# Designing a minibinder for an HD-GYP domain-containing protein

The target is an HD-GYP domain-containing protein from Epsilonproteobacteria.

Target sequence: MKDINKEIDIAFEKKFLDDFIVMLKLYKPYLHDKINQTGIISTMIGKALGIEEPQYYLAGYYANVGLMSVGNLISKSGHLTEDEYAVVKRHPVLGSEYLERKGLKLCADYTYFHHEMPDGSGYFKESNYPKEAAYINIADVFQGCVTPKPYRPPLTIREAIKATLDDYRSYIMIDQNEVAEIEKVLRAFYETL

Starting binder: MDEEIRKLIREGRLDALSVFFAAEFFGIPEAREYLESRGFDVEALSKSIQAAVRYLRERGVEL

Folding the sequences together gives this model.
């Protein structure tokens, strides 16, 4: 019964987000693609690894929703001030707090940590966190690598794989069989572009 | 509540759509108050934006 209520809440939040990201396609298409493609890649990773937790699949789409409240900052071509950059770096917190209020604790945790790295070099300097957040980080970083920016073309597939996965090859958080499966997923996504 | 985003709202450094998402998606009261102080009926604005999106979908705009 408790898990059924969570499934209803997850379905509602996915549809709620879908309605909002449709608006982004018209008004902030770069942000639409960031949110939607990160969710798609995260989903492909989860399916390849046999992840059964439904909150993981929601978290892939929710990871970057906090950017919607600062969308003009991520779209501009100029430099961000220190206080603007500080707000942009807080987007995992904004999304996580929203999900906590909805009672989706695992989703909130995966969202909160999705800019962390195993060596503790991420936004919040955390190195002890769920590996599901690492899968979402991989999706988010890869999406950024293979999409054009105002200041650079997309990276090549070789460059994107290196930039996305090299930091995970040396750490036990994700075993090397999982890294190999994830690489296959990233290459498959790339071929759809 | 993140004080940094509230500061940017007060200083007018976020565009209206960003403030709208802060108000209507994230429920930040300061964002809603900011829009209302500028004469916007935020509920009516939300309905109008969703109606515009639906209209475009029906006319073949892939979203």
């Amino acid at each position: 019964m408790k898990d059924i209520n969570k499934e209803i809440d997850i379905a509602f939040e996915k549809k709620f987000l879908d309605d909002f990201i449709v608006m982004l396609k018209l008004y902030k298409p770069y942000l639409h693609d960031k949110i939607n493609q990160t969710g798609i890649i995260s989903t492909m990773i989860g399916k390849a690894l046999g992840i059964e937790e439904p909150q993981y699949y929601l978290a892939g789409y929710y990871a970057n929703v906090g950017l919607m409240s600062v969308g003009n900052l991520i779209s501009k071509s100029g430099h961000l001030t220190e206080d603007e950059y500080a707000v942009v770096k807080r987007h995992p917190v904004l999304g996580s707090e929203y999900l906590e209020r909805k009672g989706l604790k695992l989703c909130a945790d995966y969202t909160y940590f999705h800019h962390e790295m195993p060596d503790g070099s991420g936004y919040f300097k955390e190195s002890n966190y769920p590996k599901e957040a690492a899968y979402i980080n991989i999706a988010d970083v890869f999406q950024g690598c293979v999409t054009p920016k105002p200041y650079r073309p997309p990276l090549t597939i070789r460059e994107a794989i290196k930039a996305t996965l090299d930091d995970y090859r040396s750490y036990i958080m994700i075993d090397q069989n999982e890294v190999a499966e994830i690489e296959k997923v990233l290459r498959a996504f790339y071929e759809t572009l | 509540m993140d004080e940094e985003i509230r500061k940017l709202i007060r200083e007018g450094r976020l565009d209206a759509l960003s403030v709208f998402f802060a108000a209507e998606f994230f429920g930040i009261p300061e964002a809603r108050e900011y829009l209302e102080s500028r004469g916007f009926d935020v509920e009516a604005l939300s309905k109008s934006i969703q109606a515009a999106v639906r209209y475009l979908r029906e006319r073949g705009v892939e979203l």

All structures and binding outcomes here are computed predictions, not measurements.

## The loop after helix 1 and its flanking helices

Trial 1. What happens with arginine in place of binder Leu14 and glutamine in place of Ser18?

Prediction: Computed binding goes down sharply against the reference, the best design so far (here, the starting binder). Leu14 originally touches target Val70 and Leu73, while Ser18 hydrogen-bonds to target Gly71 and Asn72. The variant cannot be placed reliably; charge on a nonpolar patch or crowding at the serine site could be responsible.

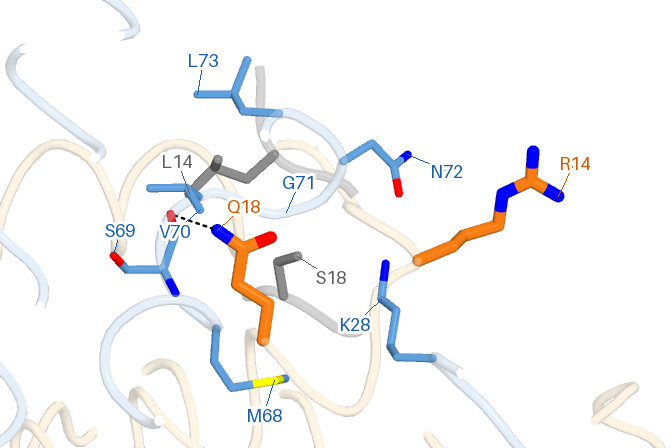
Arginine in place of Leu14 and glutamine in place of Ser18 (old side chains gray, new orange), with target Val70, Asn72 and Leu73 in blue. Throughout, dashed lines are the polar contacts of just the one model drawn; the text counts only contacts that most of the models share.

Trial 2. What about glutamine in place of binder Met1 and proline in place of Leu8?

Prediction: The modelled interface deteriorates greatly, leaving the binder's position uncertain. In the reference, Met1 only grazes target Glu97, but Leu8 rests against target Val87. Proline lacks a backbone NH and may disrupt helix 1.

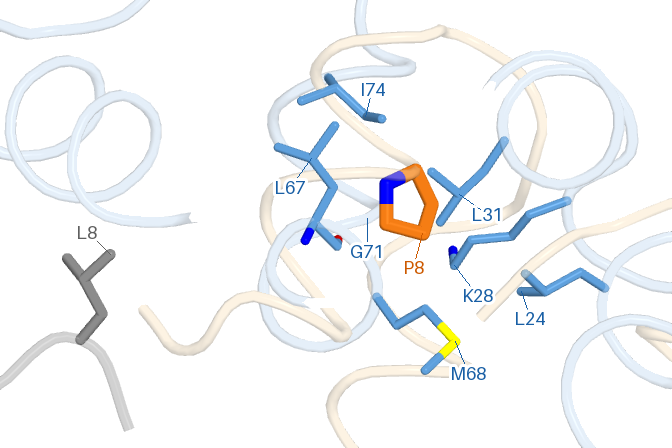
Proline in place of Leu8, overlaid on the reference pose, with target Leu67, Met68 and Gly71.

Trial 3. How does the binder fare with aspartate in place of Leu14 and serine in place of Asp15?

Prediction: It is predicted to bind far more weakly, with no dependable pose. Aspartate probably suits Leu14's nonpolar site poorly, and serine cannot reproduce Asp15's salt bridge to target Lys28.

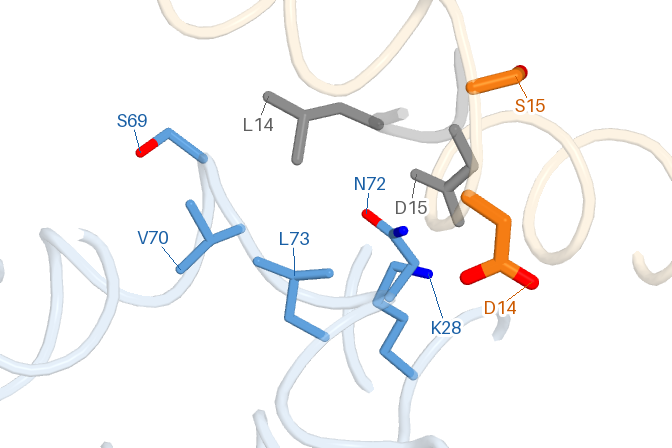
Aspartate in place of Leu14 and serine in place of Asp15, overlaid on the reference pose, with target Lys28, Val70 and Leu73.

## Helices 2 and 5

Trial 4. What follows from leucine in place of binder Ala22 and tyrosine in place of Phe25?

Prediction: The predicted effect is negative. In the reference, Ala22 brushes target Ser69, and Phe25 nestles among target residues including Phe16, Phe20, Val65 and Tyr98. Leucine's bulk or tyrosine's hydroxyl might interfere, but the variant's placement is too uncertain to tell.

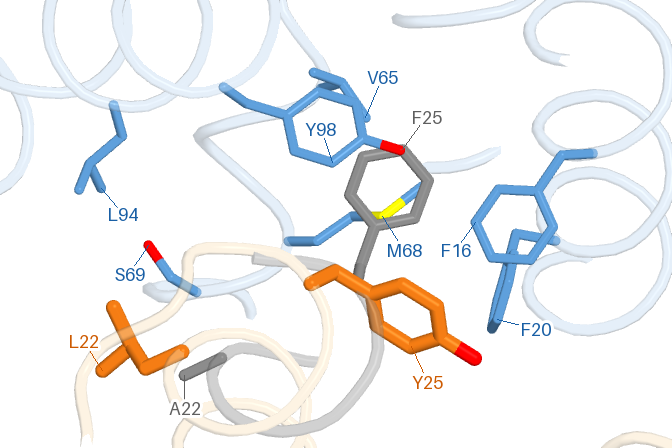
Leucine in place of Ala22 and tyrosine in place of Phe25, with target Phe16, Ser69 and Tyr98.

Trial 5. What do tryptophan in place of binder Val53 and phenylalanine in place of Arg57 do?

Prediction: Computed binding goes down. On helix 5, Trp53 meets target Val22 as valine does, and Phe57 finds no lasting partner. Binder Phe26 gains target Met68, but binder Leu63 loses target Val22 and Lys25, suggesting that the rings displace the binder's tail.

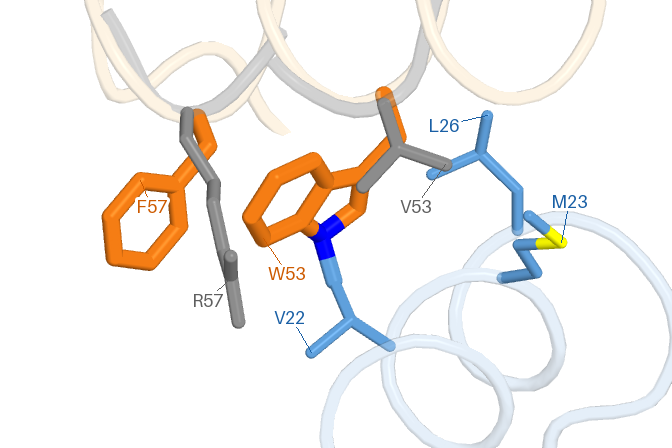
Tryptophan in place of Val53 and phenylalanine in place of Arg57, with target Val22, Met23 and Leu26.

Trial 6. What comes of tyrosine in place of binder Met1 and isoleucine in place of Leu17?

Prediction: Computed binding is essentially unchanged. Ile17, similar to leucine in size and chemistry, keeps its contacts with target Tyr27 and Lys28. Tyr1 reaches target Leu94 without evident net benefit, and the starting binder remains the reference.

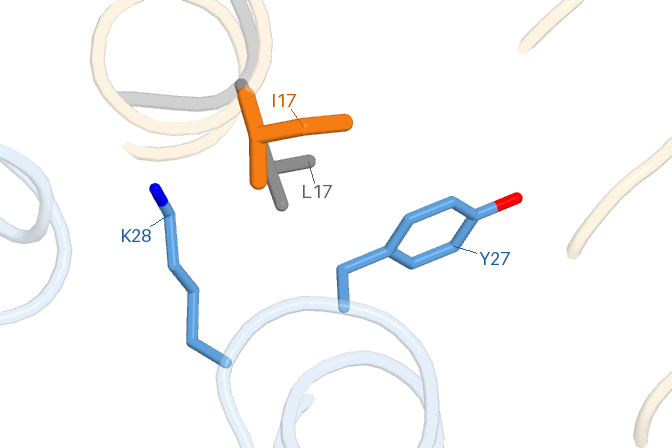
Isoleucine in place of Leu17, with target Tyr27 and Lys28.

## Helix 2 and its adjoining loops

Trial 7. How does the binder respond to histidine in place of Leu14 and threonine in place of Ile28?

Prediction: The modelled interface deteriorates severely, and no reliable arrangement emerges. Ile28 only skims target Leu94, so suspicion falls on the polar histidine facing target Val70 and Leu73, although threonine could affect the binder's fold.

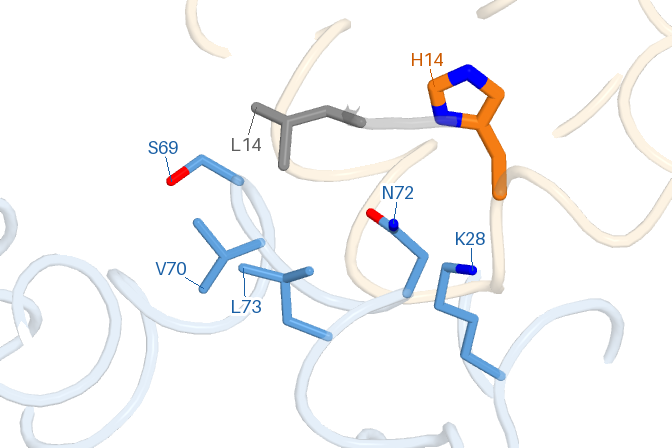
Histidine in place of Leu14, overlaid on the reference pose, with target Val70 and Leu73.

Trial 8. What if histidine in place of binder Leu14 comes with glutamate in place of Ser18?

Prediction: The predicted effect is strongly negative, and the pose is unresolved. Besides the loss of leucine's nonpolar fit, glutamate may be too long to reproduce serine's hydrogen bonds to the target backbone at Gly71 and Asn72.

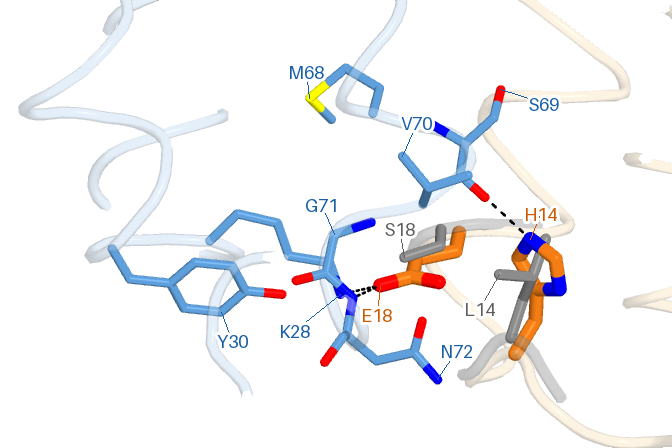
Histidine in place of Leu14 and glutamate in place of Ser18, with target Val70, Gly71 and Asn72.

## The nonpolar contacts of helices 1 and 5

Trial 9. What results from tryptophan in place of both binder Ile5 and Gln50?

Prediction: The modelled interface improves, and this variant becomes the reference. Gln50 has no stable partner, whereas Trp50 lies against target Val22, Met23 and Leu26. Trp5 keeps isoleucine's contact with target Val87 but loses Ser69. Covering a nonpolar patch with Trp50's broad ring plausibly helps, though neither mutation is tested alone.

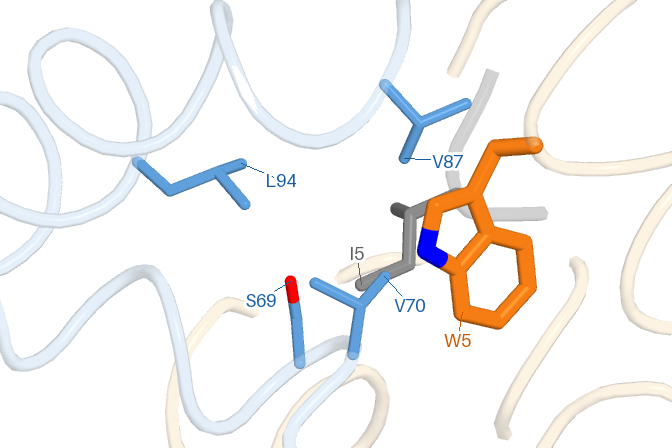
Tryptophan in place of Ile5, with target Ser69, Val70 and Val87.

Trial 10. What happens with aspartate in place of binder Leu14 and alanine in place of Ile49?

Prediction: Computed binding goes down steeply, and the binder has no trustworthy placement. In the reference, Ile49 touches target Phe16, Asp19, Phe20 and Met23. Alanine probably leaves a gap there, while aspartate brings charge to Leu14's nonpolar site.

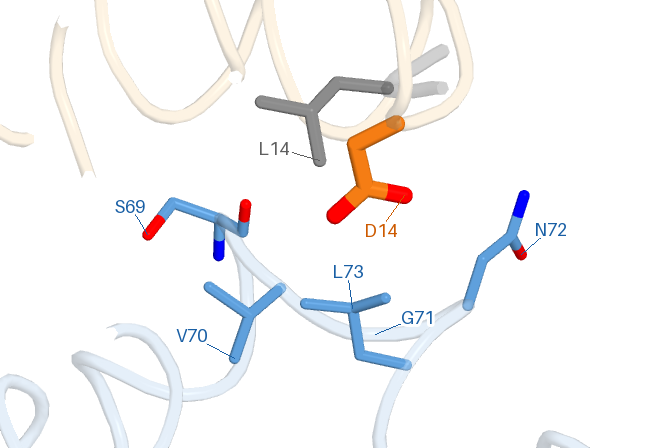
Aspartate in place of Leu14, with target Val70 and Leu73.

## The salt bridges and aromatic contacts

Trial 11. What is the effect of asparagine in place of binder Arg13 and tyrosine in place of Phe26?

Prediction: The variant is predicted to bind much more weakly. Asn13 keeps a backbone hydrogen bond to target Asn72 but loses arginine's hydrogen bond to Thr81 and salt bridges to Asp83 and Glu84. Tyr26 adds hydrogen bonds to the target backbone at Val65 and Gly66. Lost charge pairing, the cost of burying a hydroxyl, or both may outweigh these.

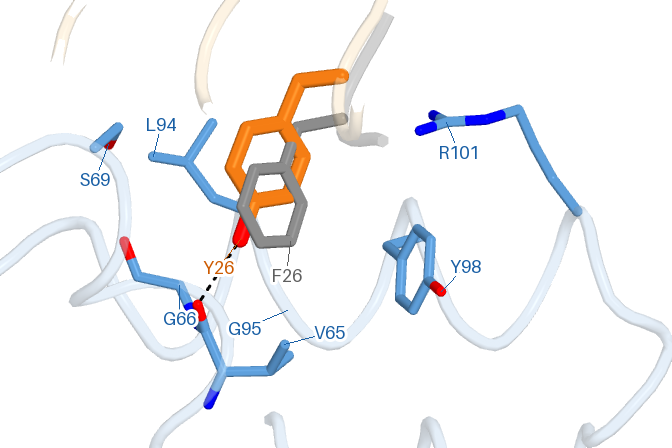
Tyrosine in place of Phe26, with target Val65, Gly66, Leu94 and Tyr98.

Trial 12. What about glutamate in place of binder Asp15 and glutamine in place of Arg57?

Prediction: The modelled interface deteriorates. Gln57 hydrogen-bonds to target Tyr27, as Arg57 does in this reference, and Glu15 retains the salt bridge to target Lys28. However, binder residues 15 and 18 both lose hydrogen bonding with target Asn72, suggesting that the longer acid shifts the loop.

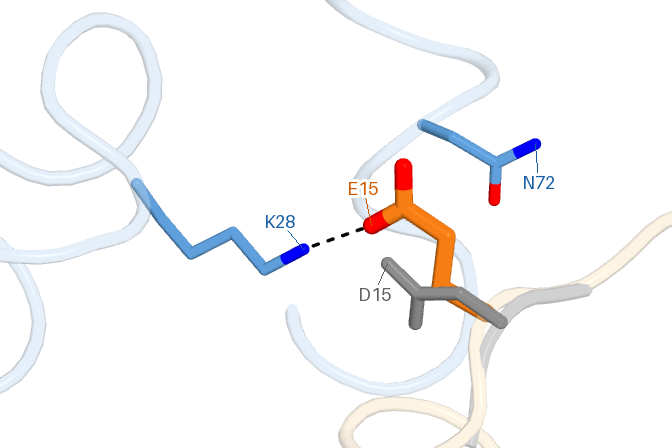
Glutamate in place of Asp15, with target Lys28 and Asn72.

Trial 13. What if glutamate in place of binder Asp15 accompanies leucine in place of Phe25?

Prediction: The predicted effect is negative. Glu15 keeps aspartate's contacts this time, but binder Ser18 again loses its bond to the backbone of target Asn72. Leu25 retains target Tyr98 and Arg101 while losing Phe16 and Val65, so it may fill this site less well than a ring.

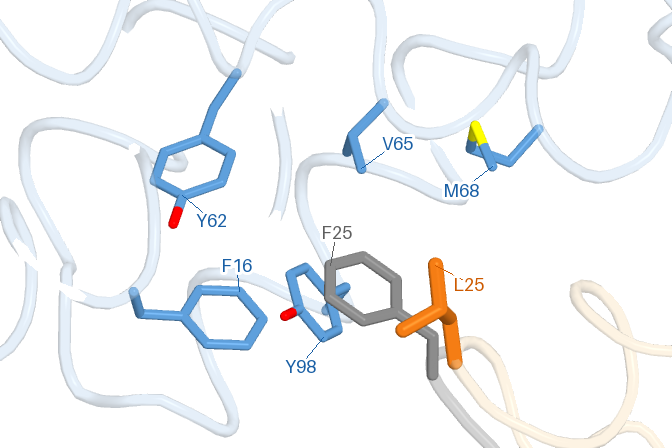
Leucine in place of Phe25, with target Phe16, Val65 and Tyr98.

Trial 14. How does the binder fare with tyrosine in place of Phe25 and phenylalanine in place of Leu63?

Prediction: It is predicted to bind more tightly and becomes the reference. Tyr25 keeps target Phe16, Tyr98 and Arg101 but loses Val65, while Phe63, like leucine, touches target Tyr27. These contacts do not explain the gain. Tyrosine's acceptance here points to Leu22 as the problem in trial 4, although the reference differs.

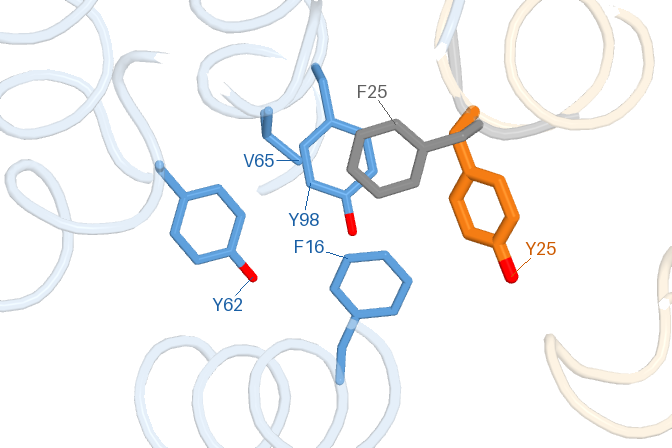
Tyrosine in place of Phe25, with target Phe16, Val65 and Tyr98.

## The start of helix 1

Trial 15. What follows from serine in place of binder Asp2 and methionine in place of Glu4?

Prediction: Computed binding goes up, and both mutations are kept. Position 2 has no consistent target contact before or after. Glu4 sits against target Asp83, whereas Met4 meets target Ala86. Removing negative charge near an acidic surface may help, even though binder Arg13 loses its bonds to target Thr81 and Asp83, and binder Arg57 its bond to target Tyr27.

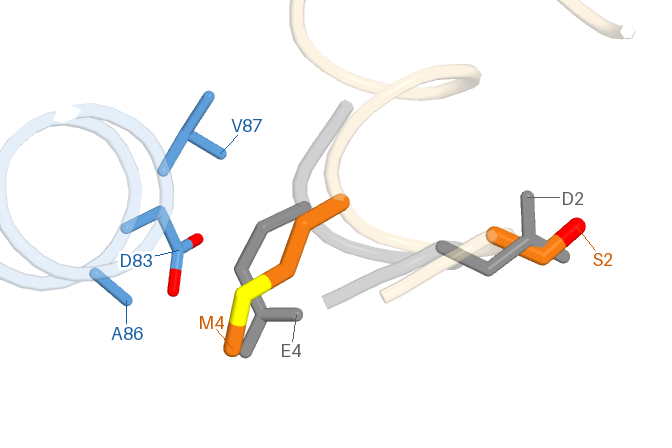
Serine in place of Asp2 and methionine in place of Glu4, with target Asp83, Ala86 and Val87.

## The whole interface

The best design combines the mutations of trials 9, 14 and 15. Its interface is modelled with confidence, and it is predicted to bind far more tightly than the starting binder.

Final binder: MSEMWRKLIREGRLDALSVFFAAEYFGIPEAREYLESRGFDVEALSKSIWAAVRYLRERGVEF

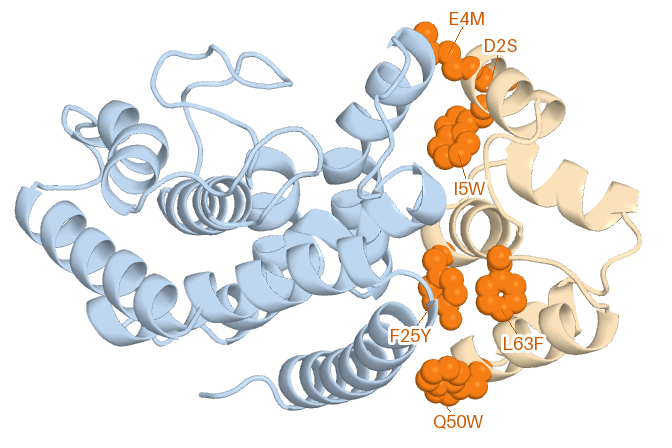
The final complex, with the target pale blue, the binder pale orange and side chains that differ from the start as orange spheres.

The predictions favor a closely fitted loop and start of helix 2: nonpolar Leu14 against target Val70 and Leu73, short acidic Asp15 beside target Lys28, small Ser18 bonding to target Gly71 and Asn72, and positive Arg13 near target Glu84.

Around this, they favor broad hydrophobic coverage. Binder Phe21 and Ile49 cover target Phe20 and Met23, and aromatic rings at binder positions 25 and 26 meet the surface around target Tyr98. Binder Trp50 spans target Val22, Met23 and Leu26, while binder Met4, Trp5 and Leu8 cover the region around target Ala86 and Val87.

Because mutations come in pairs, individual preferences remain inferences. The most consistent warning is against polar or charged residues at binder position 14. The predictions also disfavor proline within helix 1, longer side chains at 15, 18 and possibly 22, smaller ones at 25 and 49, asparagine at 13 paired with tyrosine at 26, and aromatic rings at 53 and 57 together.